Designing a minibinder against a CHRD domain-containing protein

A histidine sits on a loop of our target, a CHRD domain-containing protein from Pseudomonadota, offering a ring that can both make hydrogen bonds and lie against nonpolar side chains. Facing it is a helical minibinder of 82 residues. All structures and effects here are computed predictions, judged at the binding interface rather than measured.

The target sequence: MQSRAVSHLMTRLVLVGGALFFSITAHAGEADVVAATATKTGENTYRFDVTVAHDDTGWDHYANVWQVIGPDGAIIGERILAHPHVNEQPFTRSLSGVSIPTDITGVTLRAGDLVHEFGGAELYLELPSEVGQTVTVSD

The starting binder: MDELIKRILRESREKAYEIADQYPEEEEALNAIEEAFLELLREYGFDISIPIGGEAYRRLLEAMKNFIPLLQEVRRYIRARQ

Structure prediction before any mutation:
Amino acid sequence: MQSRAVSHLMTRLVLVGGALFFSITAHAGEADVVAATATKTGENTYRFDVTVAHDDTGWDHYANVWQVIGPDGAIIGERILAHPHVNEQPFTRSLSGVSIPTDITGVTLRAGDLVHEFGGAELYLELPSEVGQTVTVSD
Amino acid sequence: MDELIKRILRESREKAYEIADQYPEEEEALNAIEEAFLELLREYGFDISIPIGGEAYRRLLEAMKNFIPLLQEVRRYIRARQ
Repeated sequence: MQSRAVSHLMTRLVLVGGALFFSITAHAGEADVVAATATKTGENTYRFDVTVAHDDTGWDHYANVWQVIGPDGAIIGERILAHPHVNEQPFTRSLSGVSIPTDITGVTLRAGDLVHEFGGAELYLELPSEVGQTVTVSD
Repeated sequence: MDELIKRILRESREKAYEIADQYPEEEEALNAIEEAFLELLREYGFDISIPIGGEAYRRLLEAMKNFIPLLQEVRRYIRARQ
């Protein structure tokens, strides 16, 4: 039964025996950013709380990073996720003191694994303009 | 490996085993151990928000890269203690 034809995984055919492998595995999908909060903590500094969803299965397959991406694609901040969260899904981790120049008004949050690209859902967030303000996006 | 990073990892390891003994559930223990490690990094002057690309960021990555095997070591301890 699989699946989520378009969405997920599929194990259609397993040909066992010998050397033939189709990678027909139920594999964790890409890591998705499903919510993000930015709080302006200083003139050029922010705290981010980013919520990631990923079918973590263990130390071989888990969401291992999320990033704050500027409008030119530059990586402004990076939060390393050091271990699997098989049961805590979705989960939120923070990065404080992120320095962002005042001419940048919005960023993109993305999540990934150590050896794969950032192919899951990303969220765009307009940065709060006043110290103490918080902006939250979700989906 | 940088001598400061070695000290941080040694202290983190000692703390990690203390924490592991306080938590019956593996995932909760690993979460608490990671939080303690991040606090220790901060106490030694590593802010995980260090701008990407510099020497300080490279040292932070070295610390994180070596912390992951430490977590796996403690995970094995947790699993063995039943």

That histidine is the target's H83. The binder's second helix meets it and the target loop running on to E88, the third helix lies along target I80, A82 and W59, and the loop between these helices reaches the strand bearing target L95. Every substitution is made in the binder, and each variant is compared with the current lead, initially the starting design.

1. Binder D47, in the loop, grazes target S96, while F67 in the third helix rests on target A82. Does D47K+F67Y weaken predicted binding? Yes, severely. The variant cannot be placed reliably on the target, so we cannot tell whether the reversed charge or the added hydroxyl is responsible.

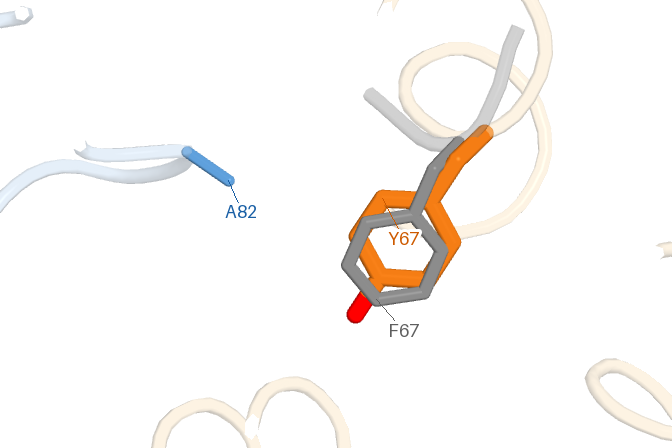
F67Y near target A82, overlaid on the earlier pose, with the old side chain gray, the new one orange and target residues blue, as in all close-ups. Throughout, dashed lines are the polar contacts of just the one model drawn; the text counts only contacts that most of the models share.

2. In the binder's second helix, E34 forms a salt bridge with target R79 and a hydrogen bond with target H83; L38 brushes the same arginine. Would you estimate that E34D+L38F improves, impairs or maintains predicted binding? It likely impairs it greatly. No dependable binding arrangement emerges. Aspartate keeps the charge but may lack the reach, and the bulky phenylalanine could also interfere.

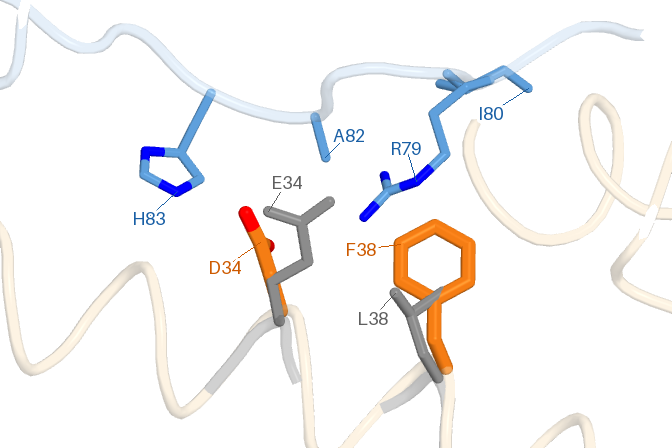
E34D+L38F overlaid on the earlier pose, with target R79, I80, A82 and H83.

3. Take binder E34 again, with its links to target R79 and H83, along with loop residue I48, which lies against target L95. Would E34D+I48L be expected to raise or lower binding? Lower it, most likely. The placement is again uncertain. Two variants predicted to be weaker now share E34D, which casts suspicion on the shorter acid without isolating it.

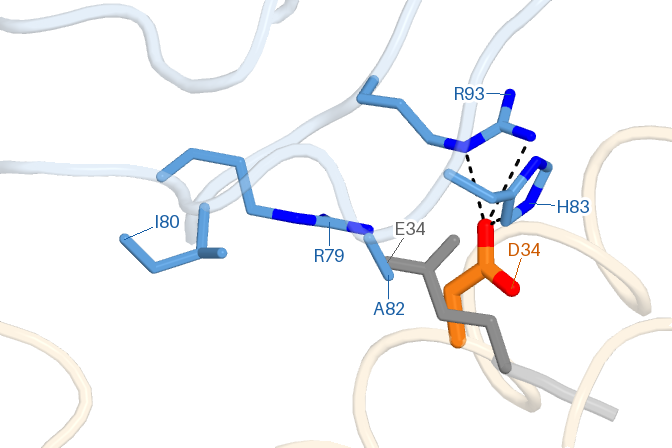
E34D with target R79, I80, A82, H83 and R93.

4. Binder L30 leans on target H83, and L38, two helical turns along, only skims target R79. Does L30M+L38K weaken modelled binding? Yes, the predicted loss is large. The binder finds no convincing position. A lysine near the target's arginine could be repelled, though the more flexible methionine may contribute too.

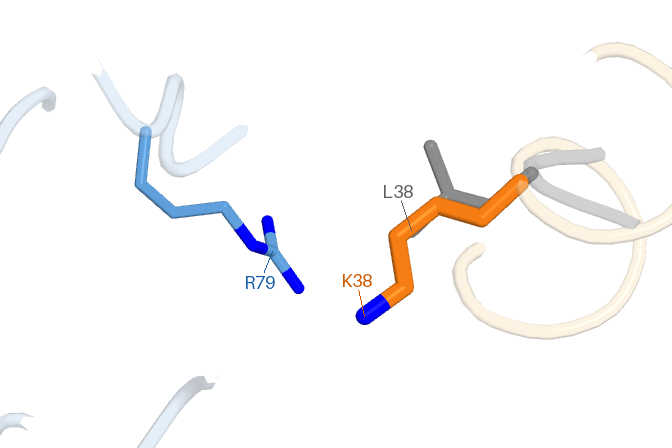
L38K beside target R79, overlaid on the earlier pose.

5. On the third helix, binder Y57 hydrogen-bonds to target E78 and I68 contacts target A82. Is Y57W+I68V predicted to improve, impair or maintain binding? It likely impairs it. Valine still reaches target A82, but tryptophan makes only slight contact with target E78. Losing the hydroxyl that bonded to this carboxylate is a plausible cause.

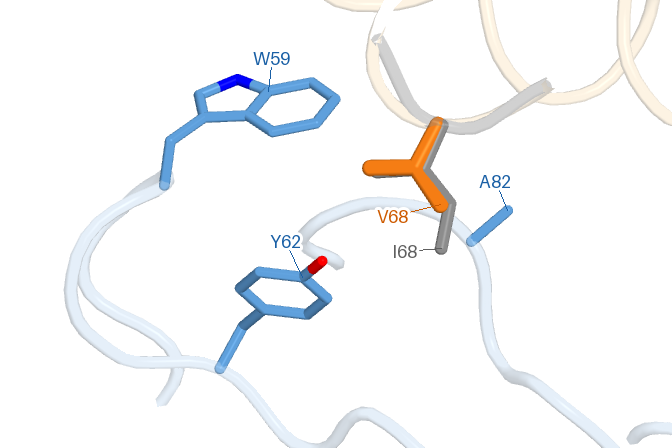
I68V with target W59, Y62 and A82, the old binder overlaid on the new pose.

6. Binder L30 touches target H83, while L71 nestles among target W59, A82 and H83. Should L30F+L71V be expected to raise or lower binding? Lower it, in all likelihood. Phenylalanine reaches both target W59 and H83, but valine retains only W59. Elsewhere, binder N31 loses its hydrogen bond to target H85, and the binder's loop loosens from target L95 and G97. Valine may be too short to fill leucine's place, or the new ring may shift the helices.

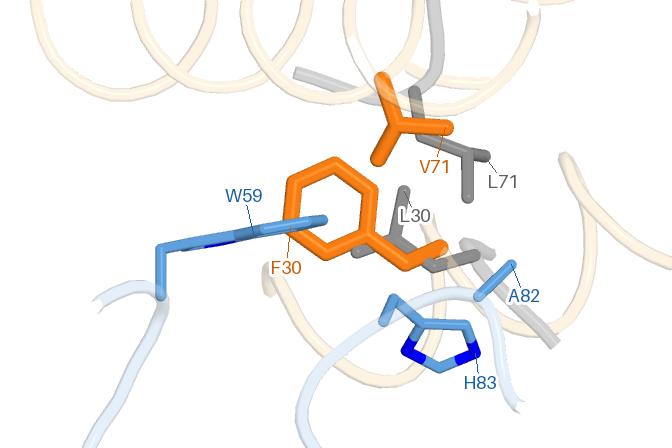
L30F+L71V with target W59, A82 and H83.

7. Next to binder L71 and its contacts with target W59, A82 and H83, Q72 also lies against W59. Does L71E+Q72E weaken computed binding? Yes, it does. The binder settles in a different pose, where E71 hydrogen-bonds to target H83 and E72 has no lasting partner. Carboxylates are probably poor replacements on a patch formed by an indole ring and an alanine.

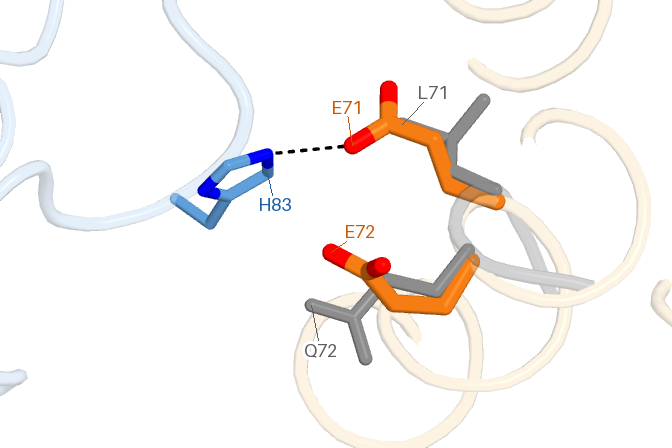
L71E+Q72E with target H83, the old binder overlaid on the new pose.

8. Binder E27, in the second helix, lies against target H85 and N87 and hydrogen-bonds to the backbone of target V86, N87 and E88; F67 contacts target A82. What is your prediction for E27N+F67Y: improved, impaired or maintained binding? Likely much impaired. No trustworthy complex is predicted. Asparagine is shorter and neutral, so it may not hold that backbone, but F67Y has also appeared in a poor variant before.

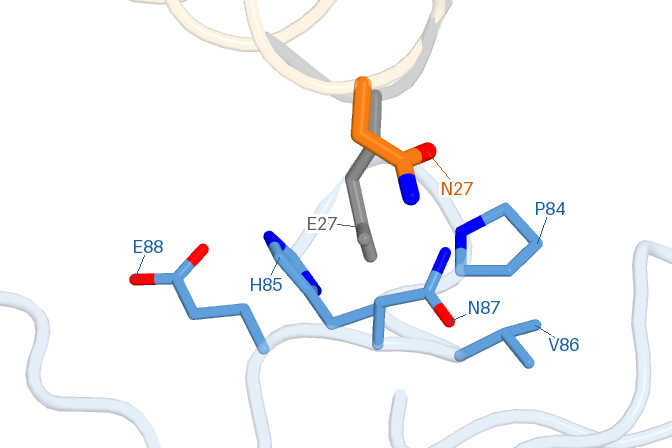
E27N overlaid on the earlier pose, with target P84, H85, V86, N87 and E88.

9. Consider binder E27 on that same target backbone, together with Y57, the hydrogen-bond partner of target E78. Would E27Q+Y57F be expected to raise or lower binding? Most likely lower it, and by a lot. The binder's position is left unresolved. Both substitutions preserve shape but alter polar chemistry: glutamine lacks the charge that suits backbone NH groups, and phenylalanine lacks the hydroxyl. Either could matter.

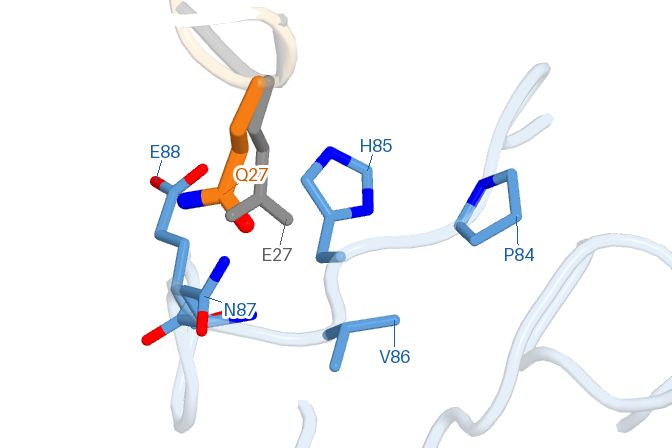
E27Q overlaid on the earlier pose, with target P84, H85, V86, N87 and E88.

10. Binder loop residue S49 touches target L95 and G97 and hydrogen-bonds to the backbone of target S96 and G97. In the third helix, R75 lies against target W59. Does S49A+R75S weaken predicted binding? No, it greatly strengthens it in the prediction. Alanine gives up the hydrogen bonds but adds target V98 to its contacts, while serine stays against target W59 and hydrogen-bonds to it. A methyl may suit the nonpolar strand, and a small side chain may fit better beside the indole, but we cannot divide the credit. This variant becomes the current lead.

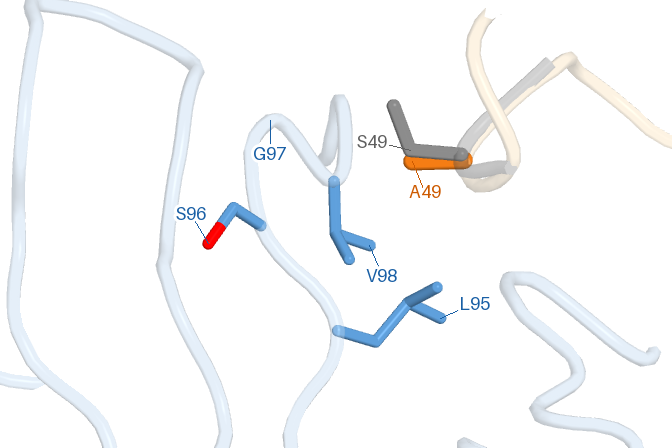
S49A with target L95, S96, G97 and V98.

11. Return to binder Y57, bonded to target E78, and I68, resting on target A82. Would you expect Y57D+I68Y to improve, impair or maintain binding? It likely impairs it badly. The pose changes, with tyrosine now against target W59 and H83 and aspartate making no stable contact. An acid could be repelled by target E78, and the large ring may push the helix aside.

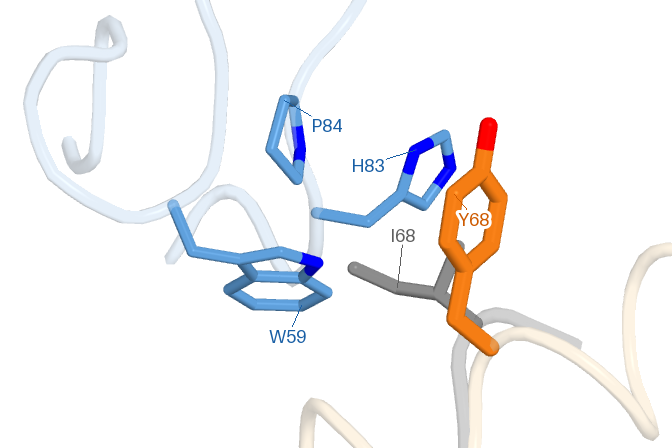
I68Y with target W59, H83 and P84, the old binder overlaid on the new pose.

12. In the current lead, binder E27 still holds the target backbone from V86 to E88, despite the like charge of E88 nearby, and E34 pairs with target R79. Would E27S+E34D be predicted to raise or lower binding? Lower it sharply, most likely. Serine has no persistent contact, and aspartate loses the salt bridge, merely brushing target A82 and H83. Both seem too short, and any relief of repulsion does not appear to compensate.

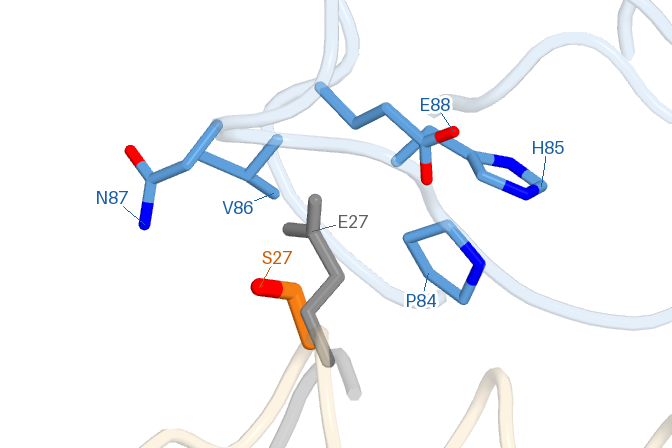
E27S with target P84, H85, V86, N87 and E88.

13. The same binder glutamates, one on the target's loop backbone and one at target R79, can also be made larger. Does E27F+E34Y weaken modelled binding? Yes, the computed drop is steep. No reliable pose results. Aromatic rings supply bulk, but presumably cannot stand in for carboxylates at these polar sites.

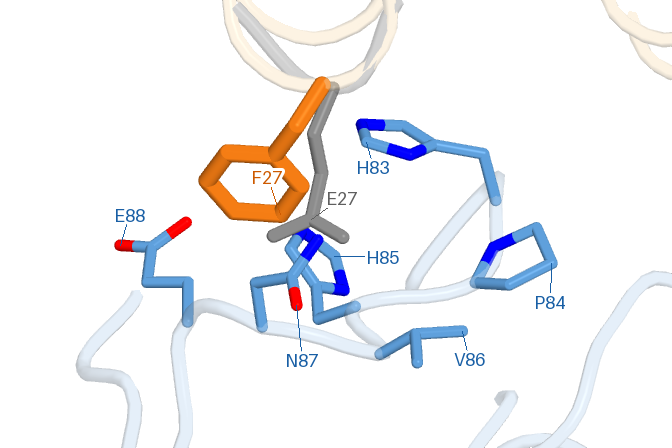
E27F overlaid on the earlier pose, with target H83, P84, H85, V86, N87 and E88.

14. In the binder's loop, I48 contacts target L95 and I52 contacts target I75. By your estimate, does I48L+I52V improve, impair or maintain predicted binding? It likely improves it. Leucine only grazes target E78 and L95, while valine touches target I75 and E78. Binder Y57 now also lies against target E78, and E34 gains contact with target A82, including a backbone hydrogen bond. The reshaped loop may let the helices seat more closely. Both substitutions are carried forward in the current lead.

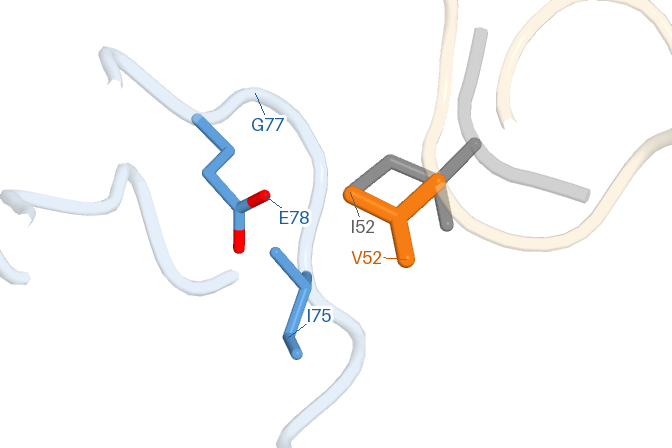
I52V with target I75, G77 and E78.

15. Binder A49 sits against target L95, G97 and V98, and L61 in the third helix just reaches target I80. Is A49S+L61R expected to raise or lower binding? Lower it, most likely. Serine keeps those neighbors and regains a hydrogen bond to the backbone of target G97, while arginine finds no steady partner. The extra bond is not enough: burying a hydroxyl may be costly, or replacing leucine may unsettle the binder.

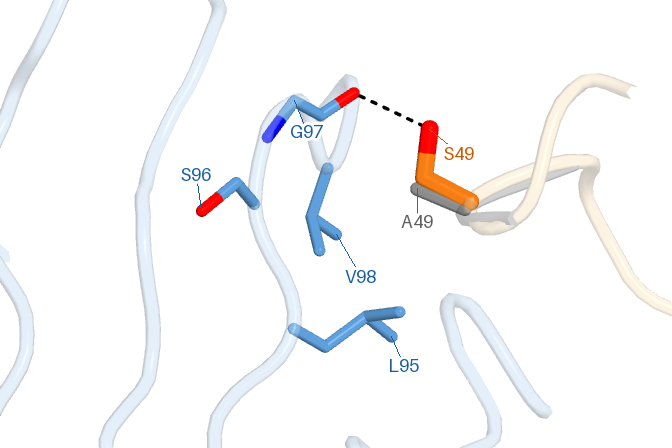
A49S with target L95, S96, G97 and V98.

16. Binder E26, in the second helix, lightly touches target W59, and M64, in the third, rests on target I80. Does E26D+M64F weaken computed binding? No, predicted binding looks about the same. Aspartate drops out of contact and phenylalanine takes methionine's place on target I80. Binder L30 gains contact with target W59 as S75 loses its hydrogen bond there. Position 64 seems to accept either nonpolar side chain. The current lead stays.

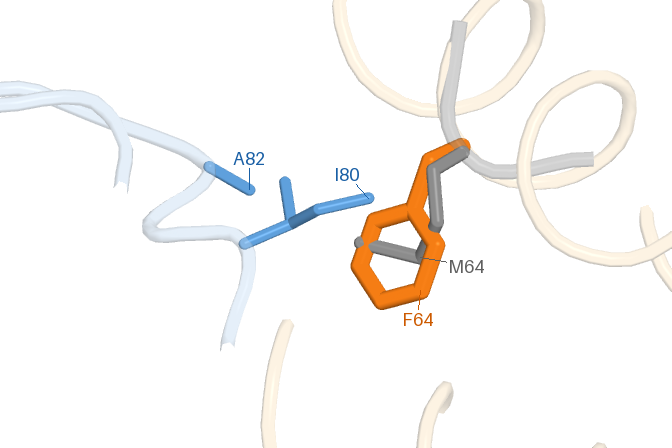
M64F with target I80 and A82.

17. Binder L38 is at the fringe of target R79, and L71 touches target W59, A82 and H83. Will L38V+L71A improve, impair or maintain predicted binding? It likely impairs it heavily. Valine makes no consistent contact, and alanine keeps only target W59. Binder E34 trades its backbone hydrogen bond at target A82 for a bond to H83, and binder V52 and Y57 lose their close fit against target E78. As with valine at 71, an underfilled space is a reasonable inference, though L38V may share the blame.

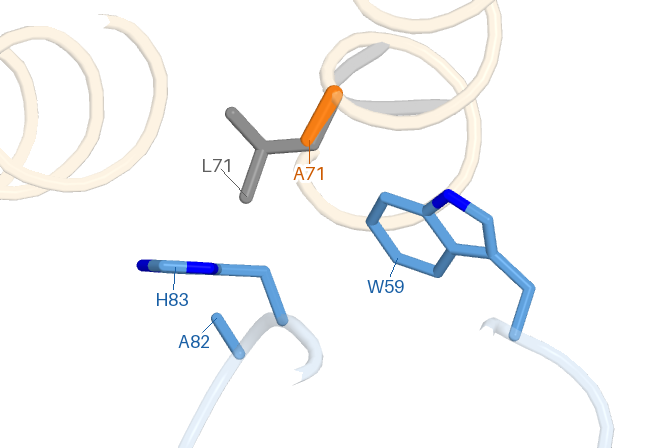
L71A with target W59, A82 and H83.

18. Binder E26 skims target W59, and L30 lies against target H83. Would E26A+L30A be expected to raise or lower binding? Neither; it would likely leave predicted binding about unchanged. A26 makes no regular contact, A30 still touches target H83, and binder S75 loses its hydrogen bond to target W59. Neither that bond nor leucine's bulk at 30 appears essential. The current lead is kept.

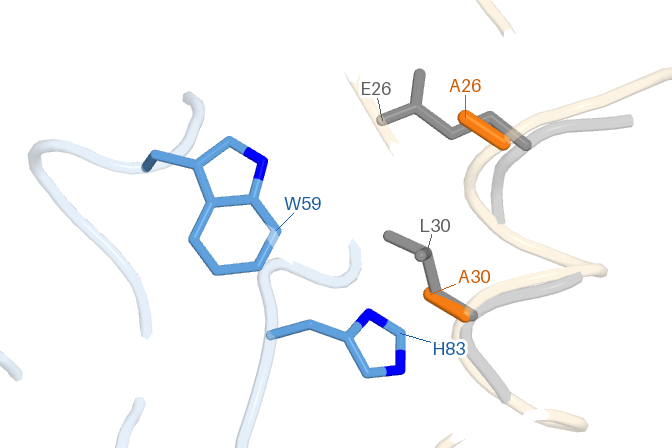
E26A+L30A with target W59 and H83.

The best design overall is variant 14, which carries I48L+S49A+I52V+R75S. It has a confidently modelled interface and is predicted to bind far better than the starting design.

Its sequence: MDELIKRILRESREKAYEIADQYPEEEEALNAIEEAFLELLREYGFDLAIPVGGEAYRRLLEAMKNFIPLLQEVSRYIRARQ

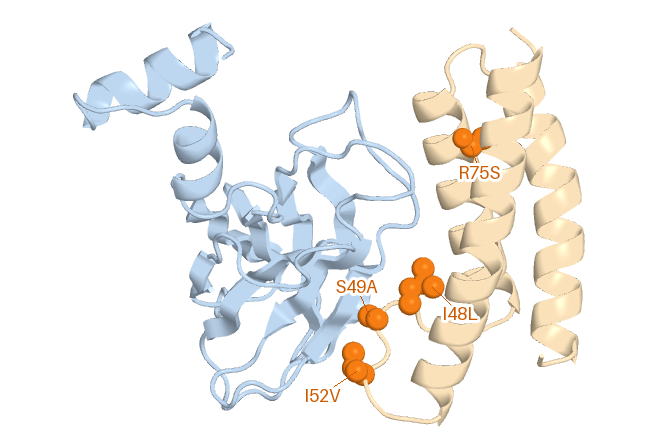
The final complex, with the target pale blue, the binder pale orange and the side chains that differ from the start shown as orange spheres.

What, then, does this target want from a binder? The predictions favor glutamate at binder position 27, for the target backbone from V86 to E88, and at 34, for target R79. They also favor tyrosine at 57 for target E78, and leucine at 71 among target W59, A82 and H83. Every variant altering one of these fared worse, although substitutions always came in pairs. Binder N31 hydrogen-bonds to target H83, H85, E88 and R93, but was never varied.

Around this core, the predictions favor nonpolar contacts: methionine or phenylalanine at binder position 64 on target I80, with binder F67 and I68 on target A82. They prefer alanine at binder position 49 on the target's L95 strand together with serine at 75 beside target W59, and leucine at 48 together with valine at 52. Binder positions 26 and 30 tolerate alanine. The predictions argue against shortening or neutralizing the key glutamates, removing the hydroxyl at 57, shrinking or charging the leucine at 71, and assuming that an extra hydrogen bond makes a better design.